Ranking antibody variants against a lipoyl-binding domain

The surface this antibody covers is mostly beta strand, edged by loops, and it mixes acidic glutamates with threonines and branched hydrophobic side chains. It belongs to a lipoyl-binding domain-containing protein from Armatimonadota, and the sequence here may be one domain of that protein.

Target sequence: MKLYLNGSEIEAIPGSGDEVVAGTDRLIVRTPGGSFSALAVRDGDAILVSYQGHQYRLETRQPRAGAQGAAASGEYRAPMPGQIVDVLVAAGDSVSKGQKLIVLEAMKTQQPFNAPFDGTVITLNAVKGAQVKDGELLVVVEEV

Starting antibody Fv: VH: QVQLQESGPGLVKPSQTLSLTCSFSGFLFNRSYIAIGWIRQPSGKGLEWLAYIYSANNKIYNPSLKSRLTISKDTSKNQVSLKITSVTAADTAVYFCARRHRRRIGYWGQGTLVTVSS VL: DIQMTQSTSSLSASVGDRVTITCRASQRIGKQLAWYQQKPGKAVKLLIYYASKLHSGVPSRFSGSGSGTDYTLTISSLQQEDFATYFCQQSYKFPETFGQGTKLEIK

Backbone model:
Amino acid sequence: MKLYLNGSEIEAIPGSGDEVVAGTDRLIVRTPGGSFSALAVRDGDAILVSYQGHQYRLETRQPRAGAQGAAASGEYRAPMPGQIVDVLVAAGDSVSKGQKLIVLEAMKTQQPFNAPFDGTVITLNAVKGAQVKDGELLVVVEEV
Amino acid sequence: QVQLQESGPGLVKPSQTLSLTCSFSGFLFNRSYIAIGWIRQPSGKGLEWLAYIYSANNKIYNPSLKSRLTISKDTSKNQVSLKITSVTAADTAVYFCARRHRRRIGYWGQGTLVTVSS
Amino acid sequence: DIQMTQSTSSLSASVGDRVTITCRASQRIGKQLAWYQQKPGKAVKLLIYYASKLHSGVPSRFSGSGSGTDYTLTISSLQQEDFATYFCQQSYKFPETFGQGTKLEIK
Repeated sequence: MKLYLNGSEIEAIPGSGDEVVAGTDRLIVRTPGGSFSALAVRDGDAILVSYQGHQYRLETRQPRAGAQGAAASGEYRAPMPGQIVDVLVAAGDSVSKGQKLIVLEAMKTQQPFNAPFDGTVITLNAVKGAQVKDGELLVVVEEV
Repeated sequence: QVQLQESGPGLVKPSQTLSLTCSFSGFLFNRSYIAIGWIRQPSGKGLEWLAYIYSANNKIYNPSLKSRLTISKDTSKNQVSLKITSVTAADTAVYFCARRHRRRIGYWGQGTLVTVSS
Repeated sequence: DIQMTQSTSSLSASVGDRVTITCRASQRIGKQLAWYQQKPGKAVKLLIYYASKLHSGVPSRFSGSGSGTDYTLTISSLQQEDFATYFCQQSYKFPETFGQGTKLEIK
């Protein structure tokens, strides 16, 4: 099943030895590294997940580009913790729609963040090699 | 109401560092599209943009002056500061603090004159 | 860098006149063009943004037009308080740049 988090496609691959057990009011995930609990509920075409004090909205359909307020705002935030593996622009740069801005590695997957429209990079917090937290603001493009 | 007020030294000797402070009020400096910055005007001449700082601490400088400029903010005091190193007579100007939002500079301070003279 | 040129450095006009001030960009700027009014000792005021949009609180006698590289500011019936210097500015690319200004003087 293909899932989308903050407009980016993700692939859910269970780790070797992971086990999910349904408890009374939550899911218990057992891994070789320990046990964790999560809440997951279906909300229409989305799955709402609460895990380790973080809330995620997983879409089961590809979100429309440019139709949503967040996508139209030009702000990109880390959809989960990860590492910045490339930064291809600088603050103040003019960029074209689709131009690659940064690459984030999370869950062994590299995710490019591309300019949503022609514009100007007005904020660039991404630093190559840096660890980033869930929701951390990475780049802002101001539409022309 | 949005207000910006510049504070500066008035007179600076050549080769010294010029320091300017902008105190602002009437808005929160926490939105990604809002910048506070500096624009200067030598006597009888046009306006020259110097720098912007955004709430996420990202900074954009005029490339012609970049090596001499430092912009910073102190959010606890609602202040933005500009330093210009190694000043010359060419840096004599009225210095304006201004707020940029969505590609327009809607709010300006009244300006403060800085004279560079030996 | 994008150069902004206001070919007229000063204009003389009378109260009631229709006045047009022009501005040319060295490249296309996608209507990312603003007009400002400056009076001595006062804060600069934004009049027009996006080439033609009137900033809040600006009298309707001010209007802007243009596209590509050529832009104009028009004052339809000049008032006493309109004698000032007018600047255009592009916000299409950094560095943001201003025209040299057009001083509007009483005839």

Residues are numbered sequentially along each chain, without an antibody numbering scheme. Antibody residues are marked heavy or light, and all others are the target's. Every structure and outcome here is computed, and none has been checked by experiment. Each candidate is made from and compared with the incumbent, the best design so far.

What happens with heavy S32G, which removes a serine side chain from CDR-H1?

Prediction: The candidate comes out far behind the starting design. Heavy Ser32 hydrogen bonds to target Glu75, and with glycine there the antibody has no reliable modelled placement. Losing the hydroxyl or loosening the loop may be more than this particular design can absorb. Serine stays.

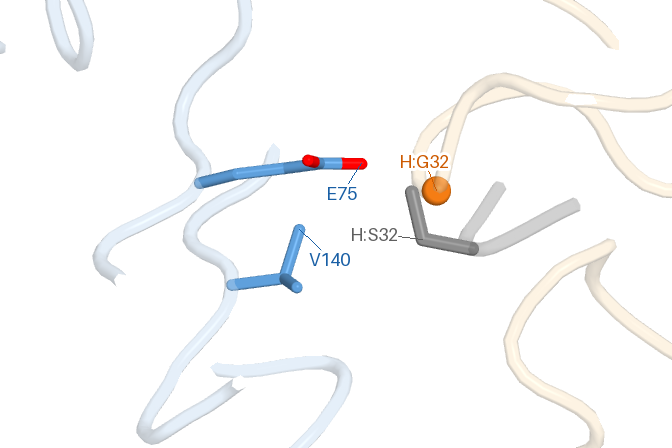
Heavy S32G near target Glu75 and Val140, with the old side chain in gray, the new residue in orange and the target's residues in blue. In every panel, a dashed line is a polar contact in that particular model; only those that persist from model to model count as bonds in the text.

How does heavy R100Y, an exchange of arginine for tyrosine in CDR-H3, fare?

Prediction: Predicted binding is far weaker. Heavy Arg100 forms a salt bridge with target Glu142, while the tyrosine candidate yields no dependable structure of the complex. A neutral ring cannot supply the charge that pairs with the carboxylate, which is the likely cost. Arginine is retained.

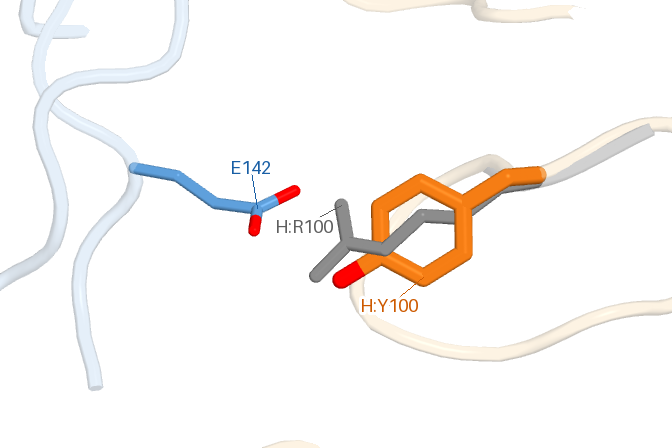
Heavy R100Y laid onto the incumbent's pose, beside target Glu142.

What does heavy R103V do, further along CDR-H3?

Prediction: It falls far behind and is dropped. Heavy Arg103 makes a salt bridge with target Glu142, hydrogen bonds to Thr120 and to the backbone of Glu142 and Glu143, and lies against Glu142 and Val144. Valine's own contacts cannot be read because the pose is uncertain, but it lacks the reach, charge and side-chain donors for that network.

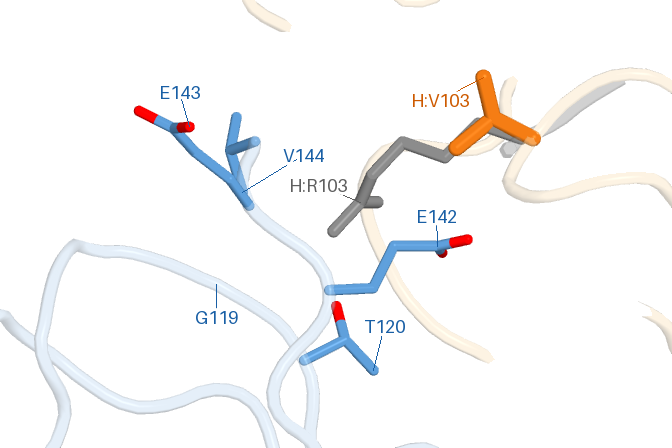
Heavy R103V on the incumbent's pose, with target Thr120, Glu142, Glu143 and Val144.

What if the same position takes a large aromatic side chain, as in heavy R103W?

Prediction: Modelled binding is again much weaker, and the incumbent stands. No trustworthy arrangement replaces the arginine's bonds to target Thr120, Glu142 and Glu143. Tryptophan offers bulk and a ring NH but is rigid and uncharged, which suggests that size alone does not satisfy this acidic patch.

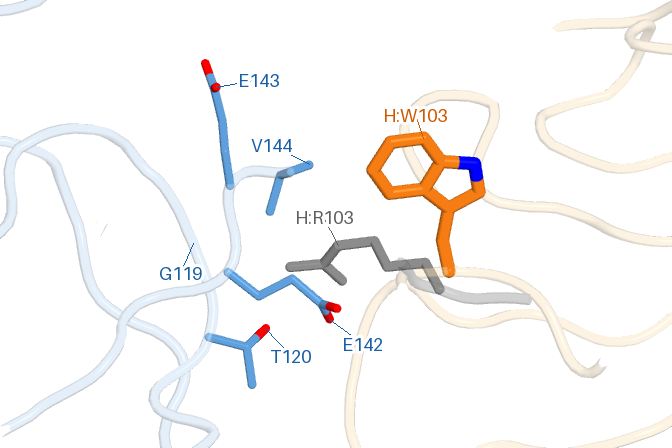
Heavy R103W on the incumbent's pose, with target Thr120, Glu142, Glu143 and Val144.

Where does heavy A56T, in CDR-H2, rank?

Prediction: It comes out ahead and becomes the incumbent. Heavy Ala56 only grazes target Thr123, Asn125 and Leu137, whereas threonine rests against Thr123 and hydrogen bonds to it. A small hydroxyl-bearing side chain seems well matched to that partly polar neighbour.

Other bonds rearrange and may contribute. Heavy Tyr33 gains a hydrogen bond to the backbone of target Val141, and heavy Asn58 trades its bond to the backbone of target Ile122 for one to Asn125.

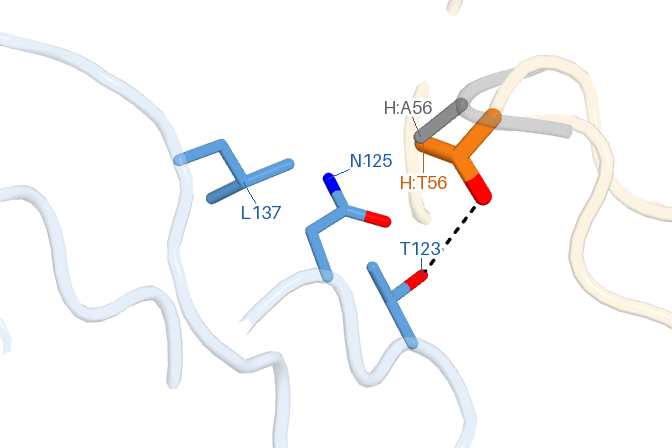
Heavy A56T among target Thr123, Asn125 and Leu137.

With heavy Thr56 in place, what is the effect of heavy S32N?

Prediction: The mutation leaves predicted binding far weaker and is not kept. In place of serine's hydrogen bond to target Glu75, asparagine sits against Ser73 and bonds to its backbone, and the antibody shifts on the target.

Heavy Tyr54 gains a hydrogen bond and packing with target Glu142, and heavy Asn58 bonds to target Glu75. Heavy Tyr33, however, loses its bond to the backbone of target Ser73 and its packing against Ile122 and Val140. The new polar contacts apparently do not make up for unseating that ring.

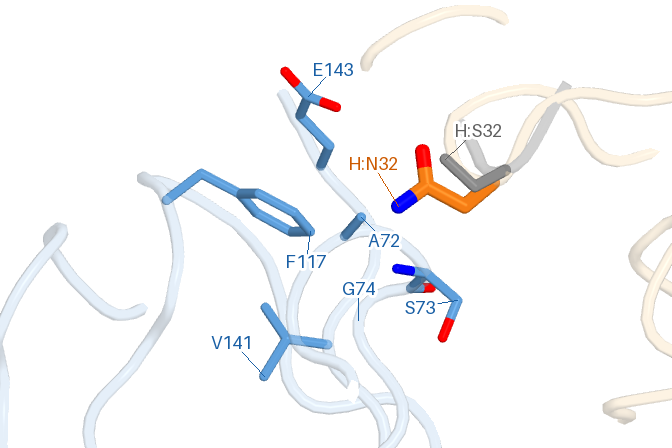
Heavy S32N with the incumbent laid onto the new pose, near target Ala72, Ser73 and Gly74.

What follows from heavy I60S, which puts a small polar residue in place of a CDR-H2 isoleucine?

Prediction: This candidate trails the incumbent by a wide margin. Heavy Ile60 lies against target Gly92, but serine makes no lasting contact with the target. Light Phe94 also loses its contact with target Gly92, although heavy Ser32 picks up packing against target Val140. Glycine leaves the backbone exposed, and covering it probably takes a larger nonpolar side chain, so isoleucine's bulk seems useful. The incumbent is unchanged.

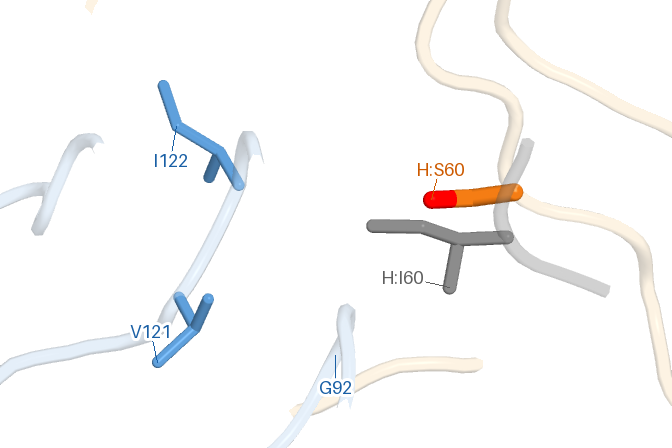
Heavy I60S beside target Gly92, Val121 and Ile122.

How does heavy R103V fare in the design that carries heavy Thr56?

Prediction: It comes out far behind here too and is set aside. The arginine's network around target Glu142 gives way to a complex that cannot be modelled with confidence. The gain in CDR-H2 evidently does not cover this loss in CDR-H3.

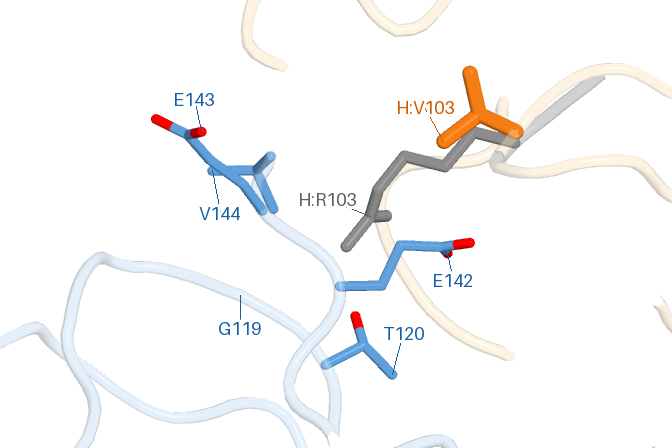
Heavy R103V laid onto the incumbent's pose, near target Thr120, Glu142, Glu143 and Val144.

What does light F94A, which trims a CDR-L3 ring to a methyl group, do?

Prediction: Computed binding is much weaker, so phenylalanine remains. Light Phe94 covers target Gly92 and Thr120, and with alanine the antibody's position becomes uncertain. A flat ring suits the exposed backbone around a glycine, and a methyl group is probably too small to span the same surface.

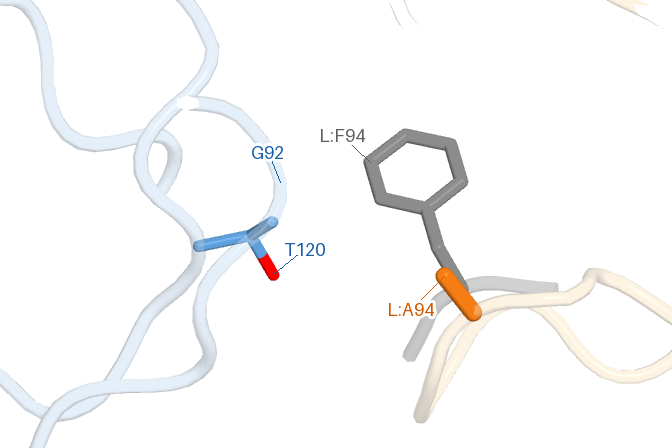
Light F94A on the incumbent's pose, with target Gly92 and Thr120.

How does heavy T56I, a swap between beta-branched residues, compare?

Prediction: Isoleucine lands far behind, and threonine is kept. Heavy Thr56 both touches and hydrogen bonds to target Thr123, while the isoleucine candidate has no credible docked structure. The missing hydroxyl is unlikely to be the whole reason, since alanine also lacks one and still supports a defined complex. Extra nonpolar bulk may crowd the space by target Thr123 and Asn125.

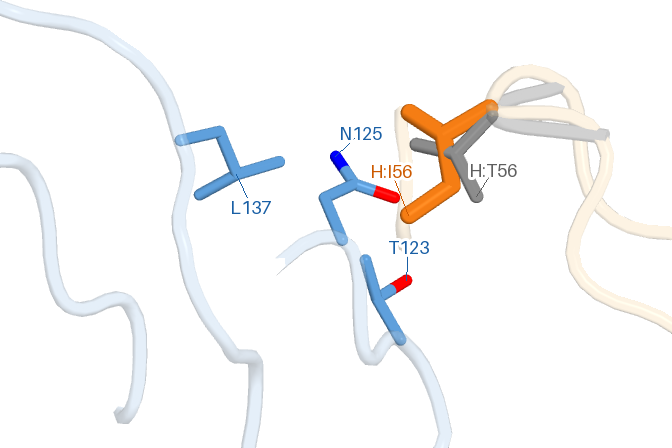
Heavy T56I on the incumbent's pose, with target Thr123, Asn125 and Leu137.

What happens when heavy Y54F takes the hydroxyl off a CDR-H2 ring?

Prediction: Predicted binding is far stronger, and this candidate, which also carries heavy Thr56, is the new incumbent. Both rings lie against target Ile122, and elsewhere heavy Tyr33 loses its bond to the backbone of target Val141. The contacts do not explain the gain. One possibility is that phenylalanine avoids the cost of burying an unpaired hydroxyl beside a hydrophobic residue.

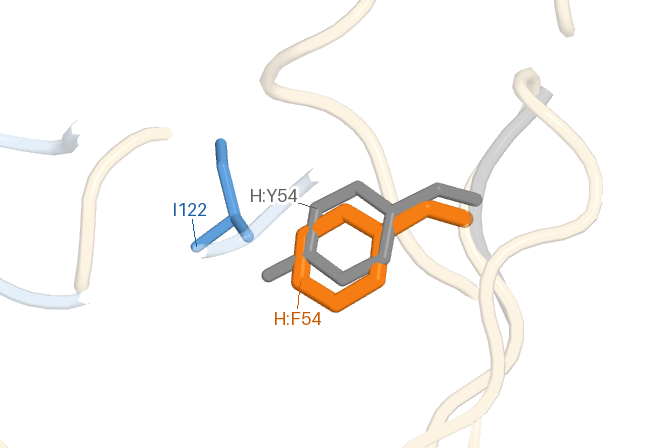
Heavy Y54F beside target Ile122.

Where does heavy N58S, which shortens a polar side chain in CDR-H2, place the design?

Prediction: It moves ahead, and the mutation is carried forward. In the incumbent, heavy Asn58 rests on target Thr123 and hydrogen bonds to Asn125 and the backbone of Leu124. Serine keeps the packing and the backbone bond but gives up Asn125. The contacts alone do not account for the improvement, though a shorter side chain may make the backbone bond with less strain.

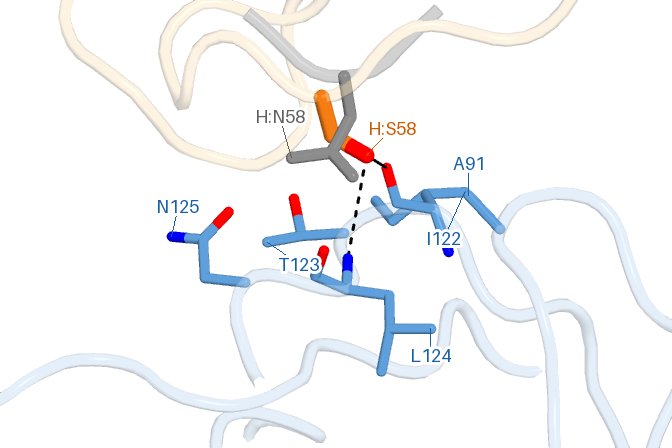
Heavy N58S near target Thr123, Leu124 and Asn125.

What about a nonpolar residue at that position, with heavy S58V?

Prediction: Binding is predicted to be far weaker, and serine stays. Valine still touches target Thr123 but loses the hydrogen bond to the Leu124 backbone, and heavy Ile60 loses its contact with target Ala91. Serine and asparagine can both make that backbone bond, so a polar group appears to matter here.

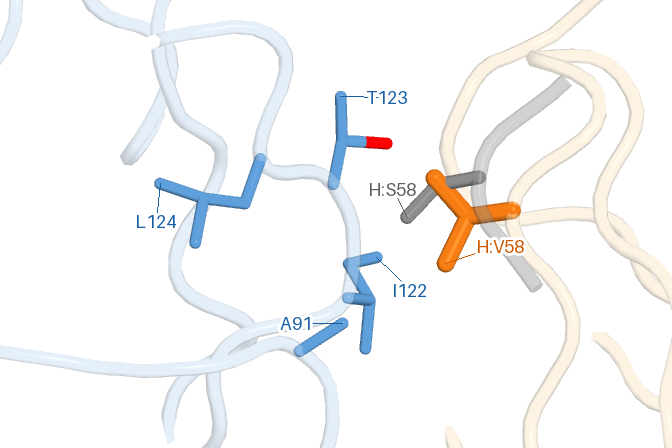
Heavy S58V near target Ala91, Ile122, Thr123 and Leu124.

What does heavy S32G do alongside heavy Phe54, Thr56 and Ser58?

Prediction: It comes out about level, and the incumbent keeps its serine. The bond from heavy Ser32 to target Glu75 disappears, and glycine has no consistent contact of its own. Heavy Tyr33 now hydrogen bonds to target Glu75, giving up its bond to the Ser73 backbone and its packing against Glu142.

The same mutation is far behind when made in the starting design. The tyrosine's substitute bond, or firmer anchoring by the altered CDR-H2, may explain the tolerance, but none of the CDR-H2 mutations can be singled out.

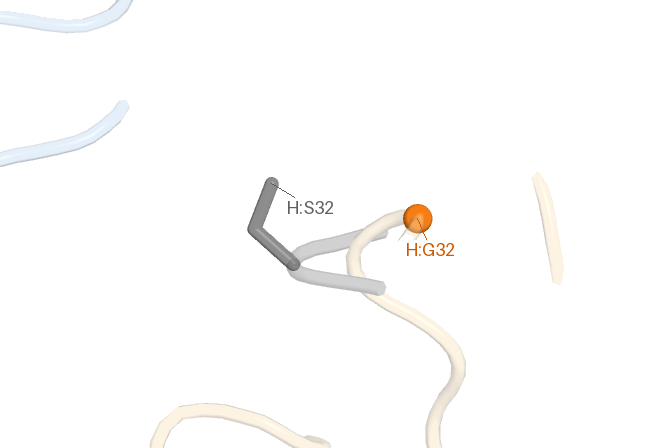
Heavy S32G, with the incumbent laid onto the new pose.

How does heavy R103H, with an imidazole in place of the guanidinium group, rank?

Prediction: It comes out behind, so arginine is retained. Histidine lies against target Glu142 and hydrogen bonds to it and to the backbone of Glu143, while heavy Tyr33 gains packing against target Glu75. Gone are the salt bridge, the bonds to target Thr120 and the Glu142 backbone, and the contact with Val144. Being shorter and mostly neutral, histidine seems to do only part of arginine's job.

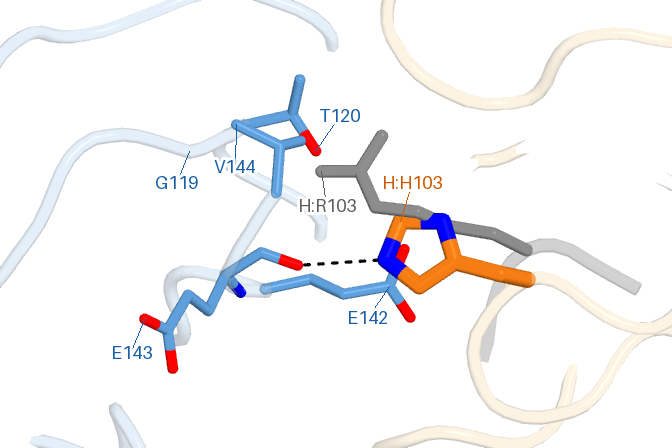
Heavy R103H with target Thr120, Glu142, Glu143 and Val144.

What results from heavy F54R, which brings a positive charge to CDR-H2?

Prediction: Modelled binding is much weaker, and the mutation is dropped. Heavy Phe54 rests on target Ile122, whereas the arginine candidate cannot be placed reliably. Although arginine suits the acidic patch facing CDR-H3, here it would probably press a charge against a hydrophobic side chain.

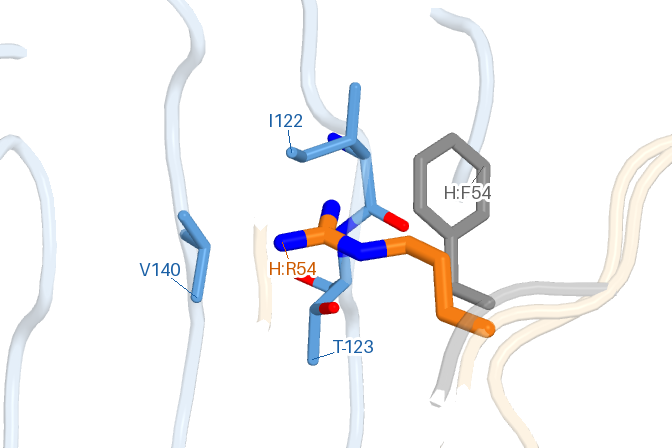
Heavy F54R on the incumbent's pose, with target Ile122, Thr123 and Val140.

The best design overall carries heavy Y54F, A56T and N58S. It comes out far ahead of the starting design in the prediction, and its interface is modelled with confidence.

Final sequence: VH: QVQLQESGPGLVKPSQTLSLTCSFSGFLFNRSYIAIGWIRQPSGKGLEWLAYIFSTNSKIYNPSLKSRLTISKDTSKNQVSLKITSVTAADTAVYFCARRHRRRIGYWGQGTLVTVSS VL: DIQMTQSTSSLSASVGDRVTITCRASQRIGKQLAWYQQKPGKAVKLLIYYASKLHSGVPSRFSGSGSGTDYTLTISSLQQEDFATYFCQQSYKFPETFGQGTKLEIK

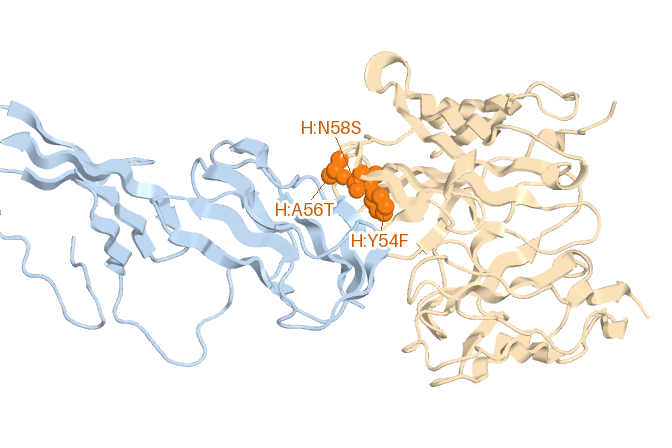
The whole final complex, with the target in pale blue, the antibody in pale orange and the side chains that differ from the start as orange spheres.

The predictions favor a binder that meets target Glu142 with long, positive side chains: heavy Arg100 and heavy Arg103, the latter also bonding to target Thr120 and nearby backbone. Along the target strand from Ile122 to Leu124, they favor a nonpolar ring at heavy 54 and small hydroxyl-bearing residues beside it, threonine at heavy 56 and serine at heavy 58. Around target Gly92 they favor the hydrophobic bulk of heavy Ile60 and light Phe94.

Heavy Tyr33 covers target Ile122, Val140 and Glu142, and light Gln32 and light Tyr92 meet target Val144, though no candidate tests alternatives at those positions. Heavy 32 does best when small, with serine bonding to target Glu75 and glycine tolerated only in the design with the altered CDR-H2.

The predictions argue against replacing either of those arginines, shrinking heavy Ile60 or light Phe94, or placing asparagine at heavy 32, arginine at heavy 54, or branched nonpolar residues at heavy 56 and 58. Overall they favor matching each side chain's size and polarity to the patch it faces over simply adding hydrogen bonds.